Biochemist: The target is a MarR family transcriptional regulator from the Terrabacteria group, and the binder is a 94-residue minibinder.

Target sequence: MPRMAGRILGWLLVSETPHVALQDVAEILHASKGSISTMSRLLMRMGLIERVSLPGERRDYIRLKPGSWSEWFATEAVKIGALRQLAEHGLELLESKSSVSRDRLVEMRDLFAFLEQEYPVLLERWKKKRR

Starting binder: SSFEDIEDGFQKFFINYLIGNIAYLSIRLELIKDSNPELGKKIQKQIDGAKKLLNAYENDDDDVDDKDIDEYIDDMFNEEVDKEIEEELKKLSQ

Predicted complex (target, then binder):
Amino acid sequence: MPRMAGRILGWLLVSETPHVALQDVAEILHASKGSISTMSRLLMRMGLIERVSLPGERRDYIRLKPGSWSEWFATEAVKIGALRQLAEHGLELLESKSSVSRDRLVEMRDLFAFLEQEYPVLLERWKKKRR
Amino acid sequence: SSFEDIEDGFQKFFINYLIGNIAYLSIRLELIKDSNPELGKKIQKQIDGAKKLLNAYENDDDDVDDKDIDEYIDDMFNEEVDKEIEEELKKLSQ
Repeated sequence: MPRMAGRILGWLLVSETPHVALQDVAEILHASKGSISTMSRLLMRMGLIERVSLPGERRDYIRLKPGSWSEWFATEAVKIGALRQLAEHGLELLESKSSVSRDRLVEMRDLFAFLEQEYPVLLERWKKKRR
Repeated sequence: SSFEDIEDGFQKFFINYLIGNIAYLSIRLELIKDSNPELGKKIQKQIDGAKKLLNAYENDDDDVDDKDIDEYIDDMFNEEVDKEIEEELKKLSQ
């Protein structure tokens, strides 16, 4: 059940314990262990949660990764670079054309290049304030 | 106000995440497909995986089993292809 990813994430955000066994999540959410395992993999690939092996524990546990939201945002912010690259490609196609056509692509390129440069700076300021 | 509201919010979050990834990968495909058609095919496989995940999410399709979903995840999140894309884009920006 694809909706299970949102239910798992919601539960981990409100849970009183820092990590939860997969079986316990399945019971709480009234879901199959297979569905919980598969949707947990999606959340792991997004960088939001991680699997935890606890000493002396046989069960698999999951938790929100410490700093997961800032790491997720950092990953998403890199994707803005694709728009900068698309604008640069368009500028290459128009090298011998009028400056009017280029102005729109230059504005696009400049904005996304600026955001691409500034996002890591913003995230570092946030991390320092959290300390 | 309720836990259901939180769940609904995160469902929209995931749908938008998948849509954004499809758009992102589609831009990369456009930049690469002419200079490196073989890598373009690999990017298309990532796009197809993301589209299948999106379709499963939007339709809440009970006929799609966990094995199928795992395959879509593996197709979409291919780290080796991601590395090839980054290297190719560096060459194209020379």

What is the site like?

Structural biologist: It is almost entirely helical, with nonpolar patches and several basic side chains, and meets mainly the binder's first and third helices. All the complexes are models, so every binding outcome is a prediction rather than a measurement.

Biochemist: Each trial edits the best design so far, the template. What does Phe13Asn do in the first helix?

Structural biologist: Predicted affinity falls sharply. Binder Phe13 rests against the target's Met46, Trp69 and Trp72, and with asparagine no reliable complex emerges. A small amide probably cannot replace a ring among such large nonpolar neighbors.

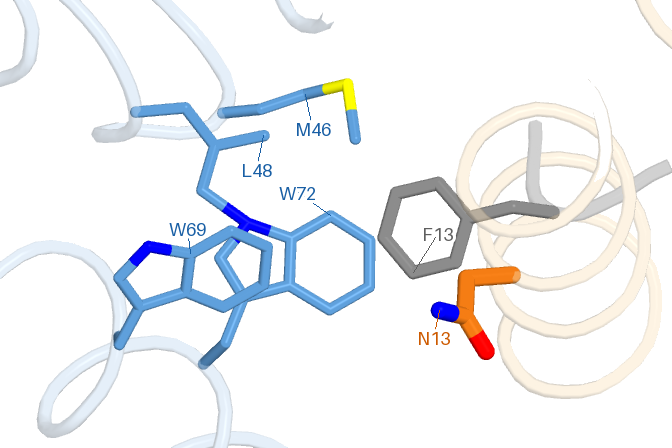
Phe13Asn, with the old side chain gray, the new one orange, and target Met46, Leu48, Trp69 and Trp72 blue. These views use one predicted model apiece and draw its polar contacts as dashes; the text follows the consensus of the predictions, so the two can differ.

Biochemist: And next door, Phe14Gln?

Structural biologist: It is a far poorer predicted binder. The phenylalanine touches target Ala5, Gly6, Leu9, Leu43 and Met46, whereas the variant cannot be placed with confidence. This patch also seems to need hydrophobic cover.

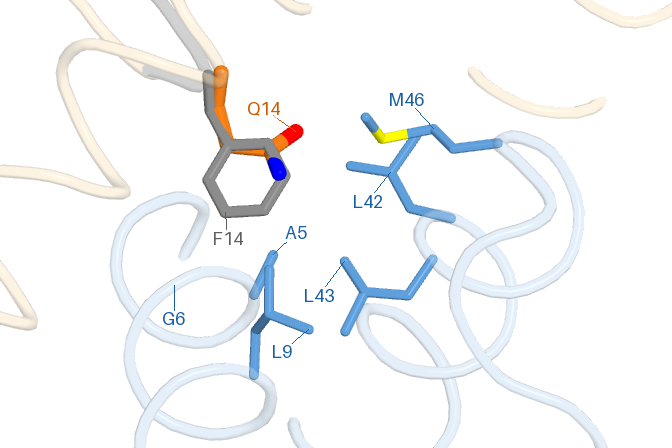
Phe14Gln among target Ala5, Gly6, Leu9, Leu42, Leu43 and Met46.

Biochemist: What about Tyr17Asp, a turn further along?

Structural biologist: Predicted affinity hardly changes, so the template stays. Tyrosine lies against target Met46, Trp72 and Glu76; aspartate hydrogen-bonds to Trp72 and forms a salt bridge with Lys79. Lost packing and the nearby negative charge of Glu76 may cancel those gains.

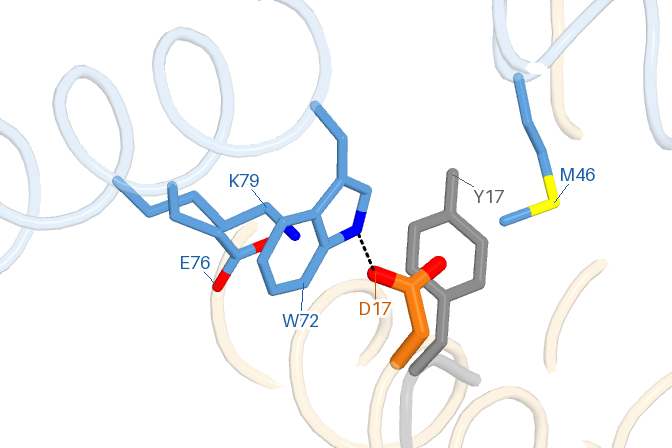
Tyr17Asp with target Met46, Trp72, Glu76 and Lys79.

Biochemist: How does Ile6His fare, early in that helix?

Structural biologist: It is predicted to impair binding. Isoleucine only grazes target Gly10 and histidine makes no lasting contact, so the contacts don't explain the loss.

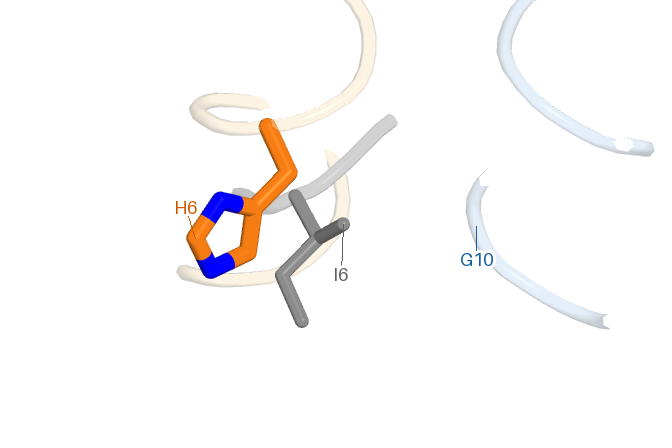
Ile6His beside target Gly10.

Biochemist: And Tyr24Phe, later in the helix?

Structural biologist: The prediction is about level, and the edit is not kept. Either ring sits against target Lys79 and Ala82, suggesting that the hydroxyl adds little.

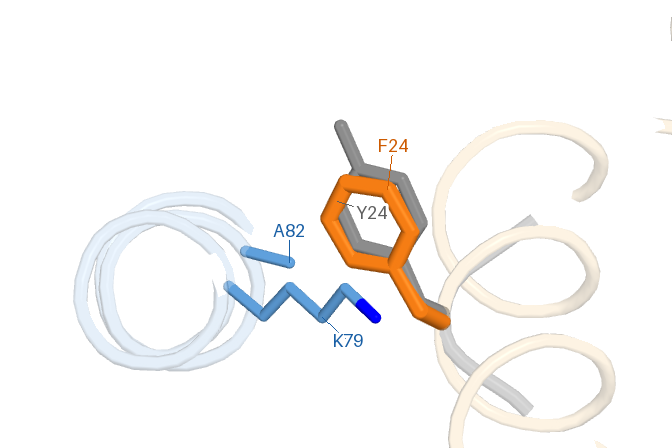
Tyr24Phe with target Lys79 and Ala82.

Biochemist: What happens with Phe10Gln + Tyr24Glu + Ile73Glu, spanning the first and third helices?

Structural biologist: It comes out far behind in the prediction, without a dependable binding mode. In the template, binder Phe10 covers target Gly6, Leu9, Gly10, Leu13 and Trp69, and binder Ile73 meets target Leu42. Three packing residues turn polar or charged together, so this trial cannot assign the blame.

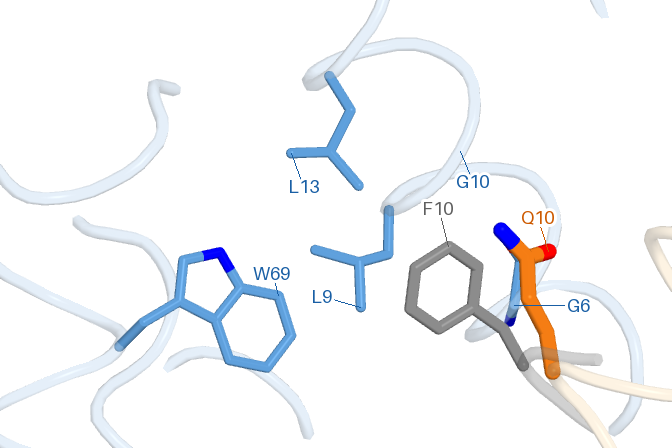
Phe10Gln, overlaid on the earlier pose, with target Gly6, Leu9, Gly10, Leu13 and Trp69.

Biochemist: And Gln11Met + Tyr57Phe + Ile73Asp, one in each helix?

Structural biologist: Predicted affinity falls steeply. Methionine keeps glutamine's contact with target Arg3 and adds Pro2, while phenylalanine loses tyrosine's hydrogen bond to the Pro2 backbone. Aspartate leaves target Leu42 for a salt bridge with Arg45. Losing that nonpolar contact may be costly, but no edit is isolated here.

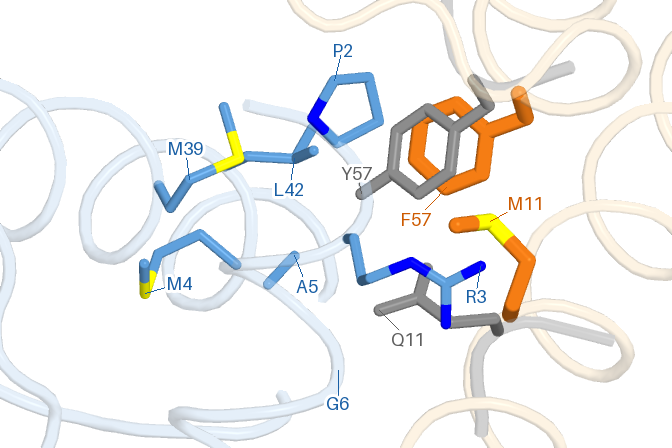
Tyr57Phe and Gln11Met near target Pro2, Arg3, Met39 and Leu42.

Biochemist: What of Glu7Arg + Phe14Tyr + Tyr24Gly?

Structural biologist: The combination is computed to be unfavorable, and the binder shifts. Its Glu7 pairs with target Arg7, whereas the new arginine finds no steady partner. The ring at binder position 14 now meets target Pro2, Leu42 and Met46, and glycine gives up the packing against Lys79 and Ala82. Any of these could contribute.

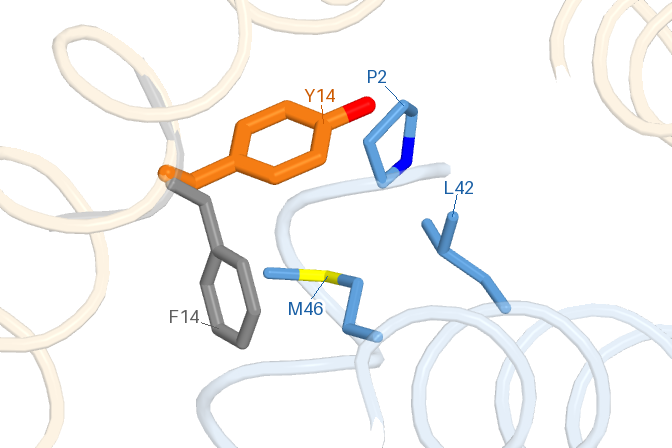
Phe14Tyr, with the old binder overlaid on the new pose, near target Pro2, Leu42 and Met46.

Biochemist: And Phe10Asp + Ile27Met + Leu31Asn, all in the first helix?

Structural biologist: That is a much poorer predicted binder, with no trustworthy placement. In the template, Ile27 touches target Ala82 and Leu86, and Leu31 touches target Gln85 and His89. Putting aspartate against the nonpolar patch around target Leu9 is a plausible cause, though the other edits may share it.

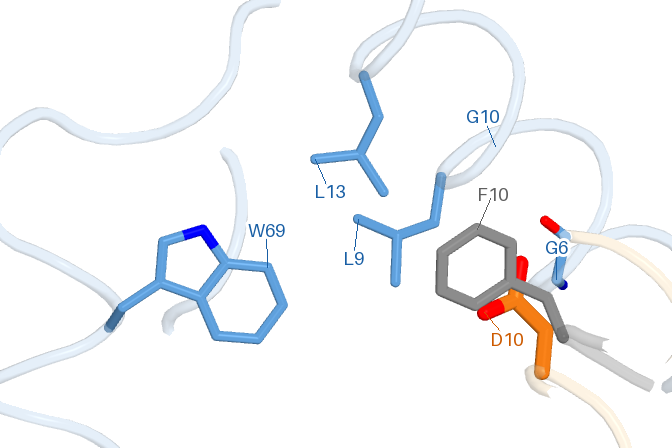
Phe10Asp with target Gly6, Leu9, Gly10, Leu13 and Trp69.

Biochemist: What does Glu7Ser do?

Structural biologist: Predicted affinity rises, and this becomes the template. Serine still touches target Arg7 but loses the salt bridge, while binder Phe3 gains contact with target Leu29. Perhaps the smaller residue lets this end of the helix settle better.

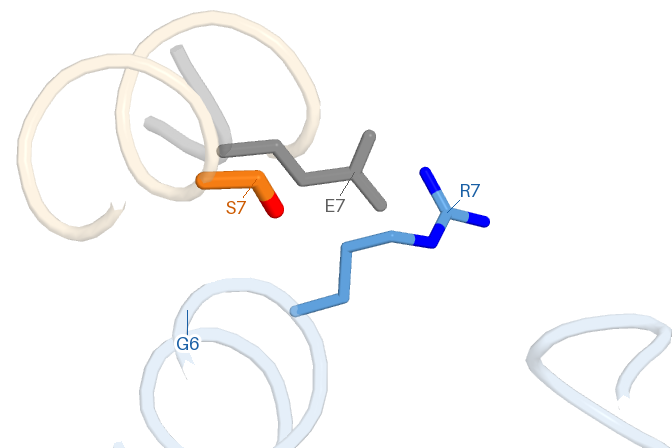
Glu7Ser beside target Gly6 and Arg7.

Biochemist: How about Phe10Ala on that template?

Structural biologist: Predicted binding is about the same, so phenylalanine stays. Alanine retains only target Gly6 and Leu9, but binder Ile6 now reaches target Gly10, Leu13 and Val14. That neighbor may compensate for the missing ring.

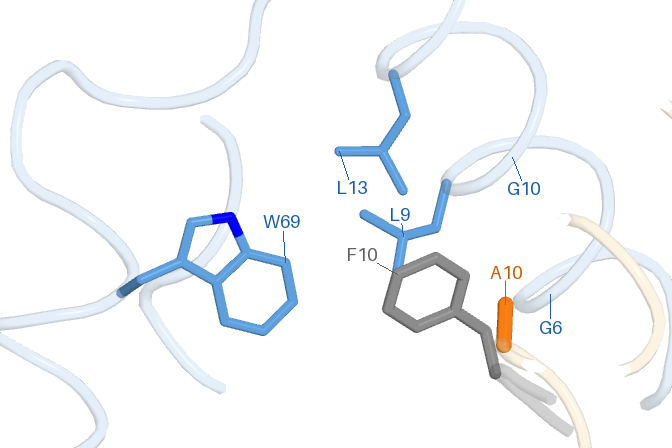
Phe10Ala with target Gly6, Leu9, Gly10, Leu13 and Trp69.

Biochemist: And Tyr57Lys, in the second helix?

Structural biologist: It is computed to be roughly neutral and is not adopted. Tyrosine's hydrogen bond to target Pro2 and its packing on Pro2 and Arg3 disappear, with lysine merely brushing Met1. Binder Phe14 and Ile15 pick up contact with target Pro2, possibly offsetting the loss.

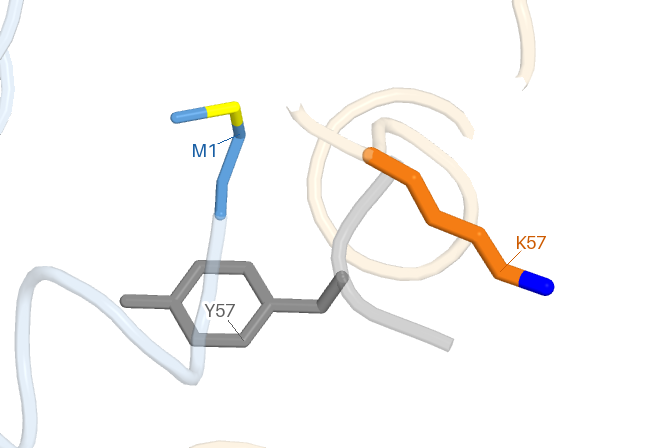
Tyr57Lys near target Met1, with the old binder overlaid on the new pose.

Biochemist: What about Phe10Gln alone?

Structural biologist: It is predicted to impair binding severely. The ring's contacts around target Leu9 and Leu13 give way to an uncertain complex. Since alanine is tolerated, the likely problem is burying a polar amide rather than losing bulk.

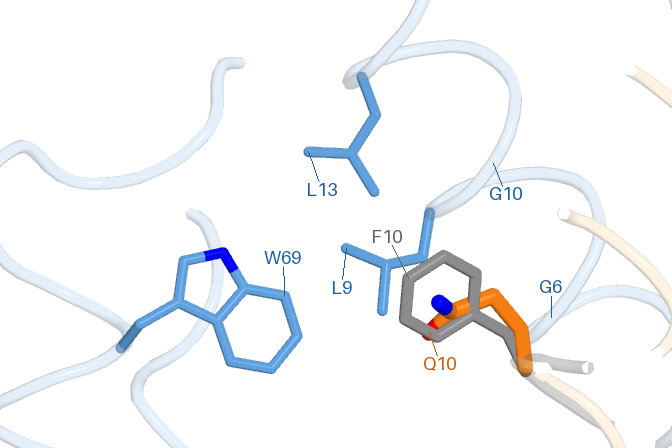
Phe10Gln, superposed on the earlier pose, with target Gly6, Leu9, Gly10, Leu13 and Trp69.

Biochemist: And Ile27Leu?

Structural biologist: It comes out behind in the prediction. Leucine keeps target Leu86 but trades Ala82 for Leu83. The two isomers are similarly hydrophobic, so the position of the branch probably matters.

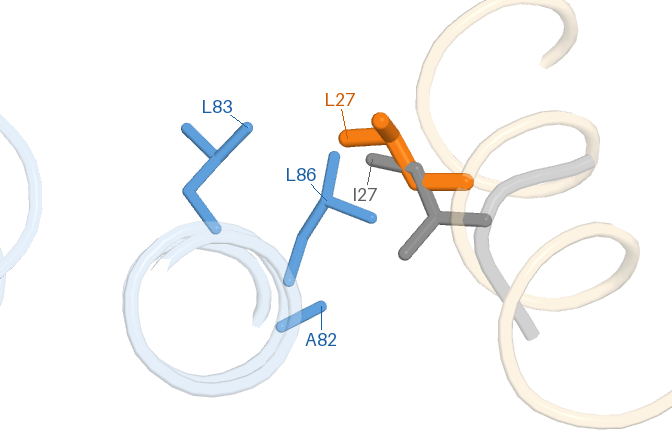
Ile27Leu with target Ala82, Leu83 and Leu86.

Biochemist: What about Tyr57Phe alone?

Structural biologist: It is a better predicted binder and becomes the template. The ring loses its hydrogen bond to target Pro2 and its contact with Arg3, and now nestles against Pro2, Ala5 and Leu42. Binder Asp8 also gains a salt bridge with target Arg3. Nonpolar packing seems to outweigh the hydroxyl, which points to the other edits in the earlier Gln11Met + Tyr57Phe + Ile73Asp loss.

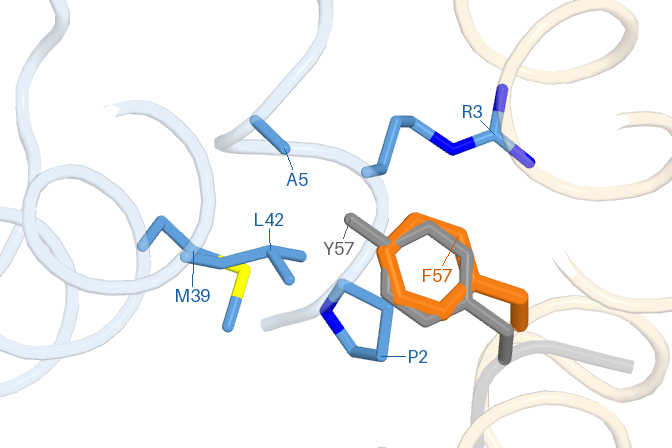
Tyr57Phe among target Pro2, Arg3, Ala5, Met39 and Leu42.

Biochemist: How does Tyr17Asp do in this background?

Structural biologist: Predicted affinity again holds roughly steady, and the template stands. Aspartate makes the same exchange of ring packing for bonds to target Trp72 and Lys79, close to Glu76, while binder Asn21 loses its hydrogen bond to that lysine.

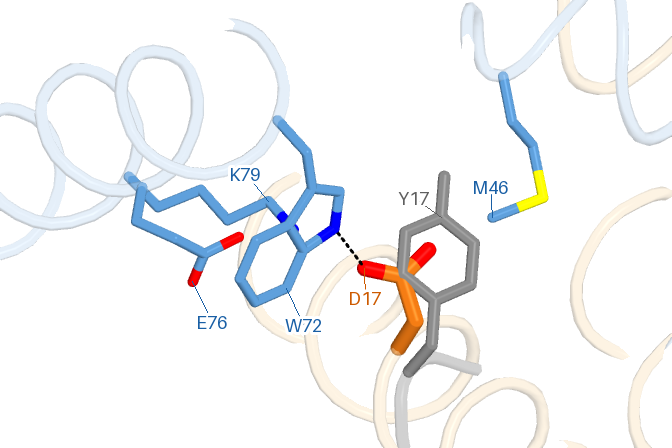
Tyr17Asp beside target Met46, Trp72, Glu76 and Lys79.

Biochemist: And Phe10Leu + Tyr17Asp + Ile19Lys?

Structural biologist: Together they are predicted to improve binding, and all three enter the template. Leucine covers less than the ring but holds target Leu9 and Leu13. Aspartate again engages target Trp72 and Lys79, and neither residue at binder position 19 makes steady contact. Binder Gln11 gains hydrogen bonds to the backbone of target Pro2 and Gly6. The smaller leucine might allow that approach, but no single edit can be credited.

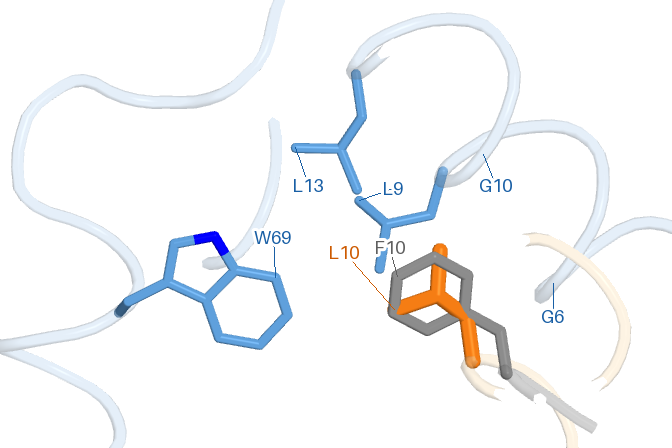
Phe10Leu with target Gly6, Leu9, Gly10, Leu13 and Trp69.

Biochemist: What comes of Ser7Asn + Asp66Glu + Ile73Glu?

Structural biologist: Predicted affinity falls, despite new contacts. Asparagine adds target Gly6, and binder Glu66 adds target Ser35 and Thr38. Binder Glu73 keeps target Leu42 and forms a salt bridge with Arg41, but binder Phe3 loses target Arg7 and Leu29. That loss, or a charge beside Leu42, may outweigh the gains.

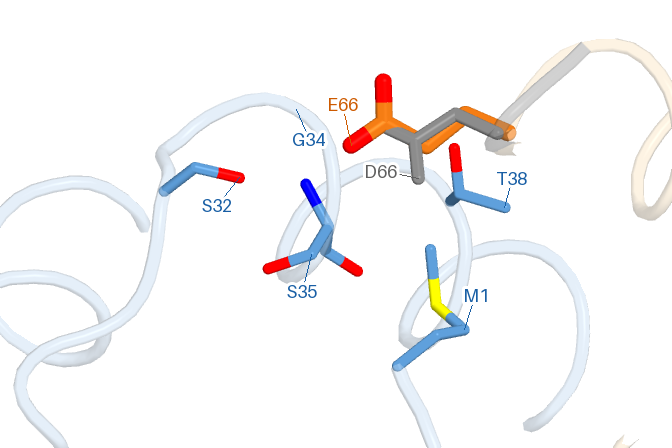
Asp66Glu with target Met1, Ser32, Gly34, Ser35 and Thr38.

Biochemist: And Asp66Pro, in the third helix?

Structural biologist: The prediction barely moves, so aspartate stays. Proline keeps target Met1 and loses Gly34, suggesting that the charge here contributes little.

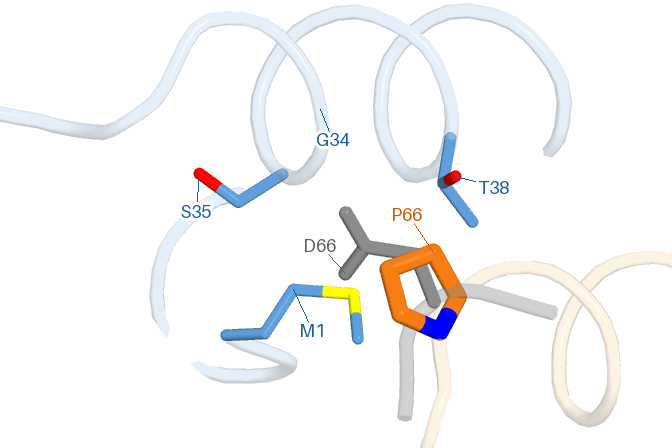
Asp66Pro with target Met1, Gly34, Ser35 and Thr38.

Biochemist: Which design is best overall?

Structural biologist: The one carrying Glu7Ser + Phe10Leu + Tyr17Asp + Ile19Lys + Tyr57Phe. It comes out far ahead of the start in the prediction, with a confidently modeled interface.

Final binder: SSFEDISDGLQKFFINDLKGNIAYLSIRLELIKDSNPELGKKIQKQIDGAKKLLNAFENDDDDVDDKDIDEYIDDMFNEEVDKEIEEELKKLSQ

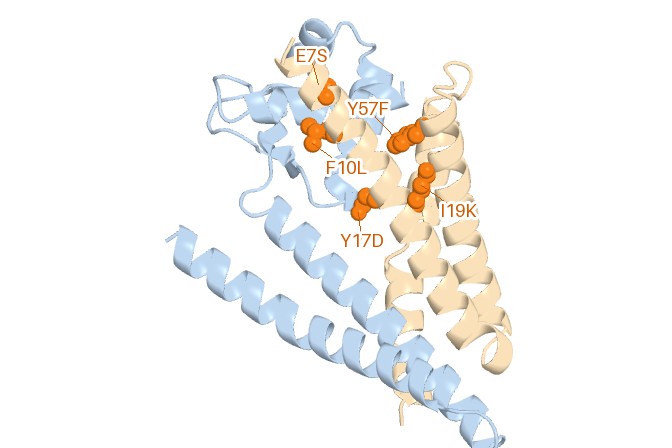
The final complex, with the target pale blue, the binder pale orange, and side chains that differ from the start as orange spheres.

Biochemist: So what does this target want from a binder?

Structural biologist: The predictions favor a nonpolar face on the binder's first helix: Phe13 against target Trp69 and Trp72, Phe14 against target Ala5 and Met46, and Ile27 against target Ala82 and Leu86. Binder position 10 accepts phenylalanine, alanine or, in combination, leucine. Serine is preferred to glutamate at 7, and phenylalanine to tyrosine at 57. Position 17 takes tyrosine or aspartate, and 24 tyrosine or phenylalanine.

Around that core, binder Asp60 and Asp62 pair with target Arg3, and binder Asp70 and Asp74 with the target's Arg41 and Arg45 patch, though no trial edits them. The predictions argue most strongly against polar amides at binder positions 10, 13 and 14, and also against histidine at 6 and leucine at 27. Isoleucine looks safer than an acid at 73, although acids appear there only alongside other edits. On this surface, an added salt bridge is no guarantee of better predicted binding.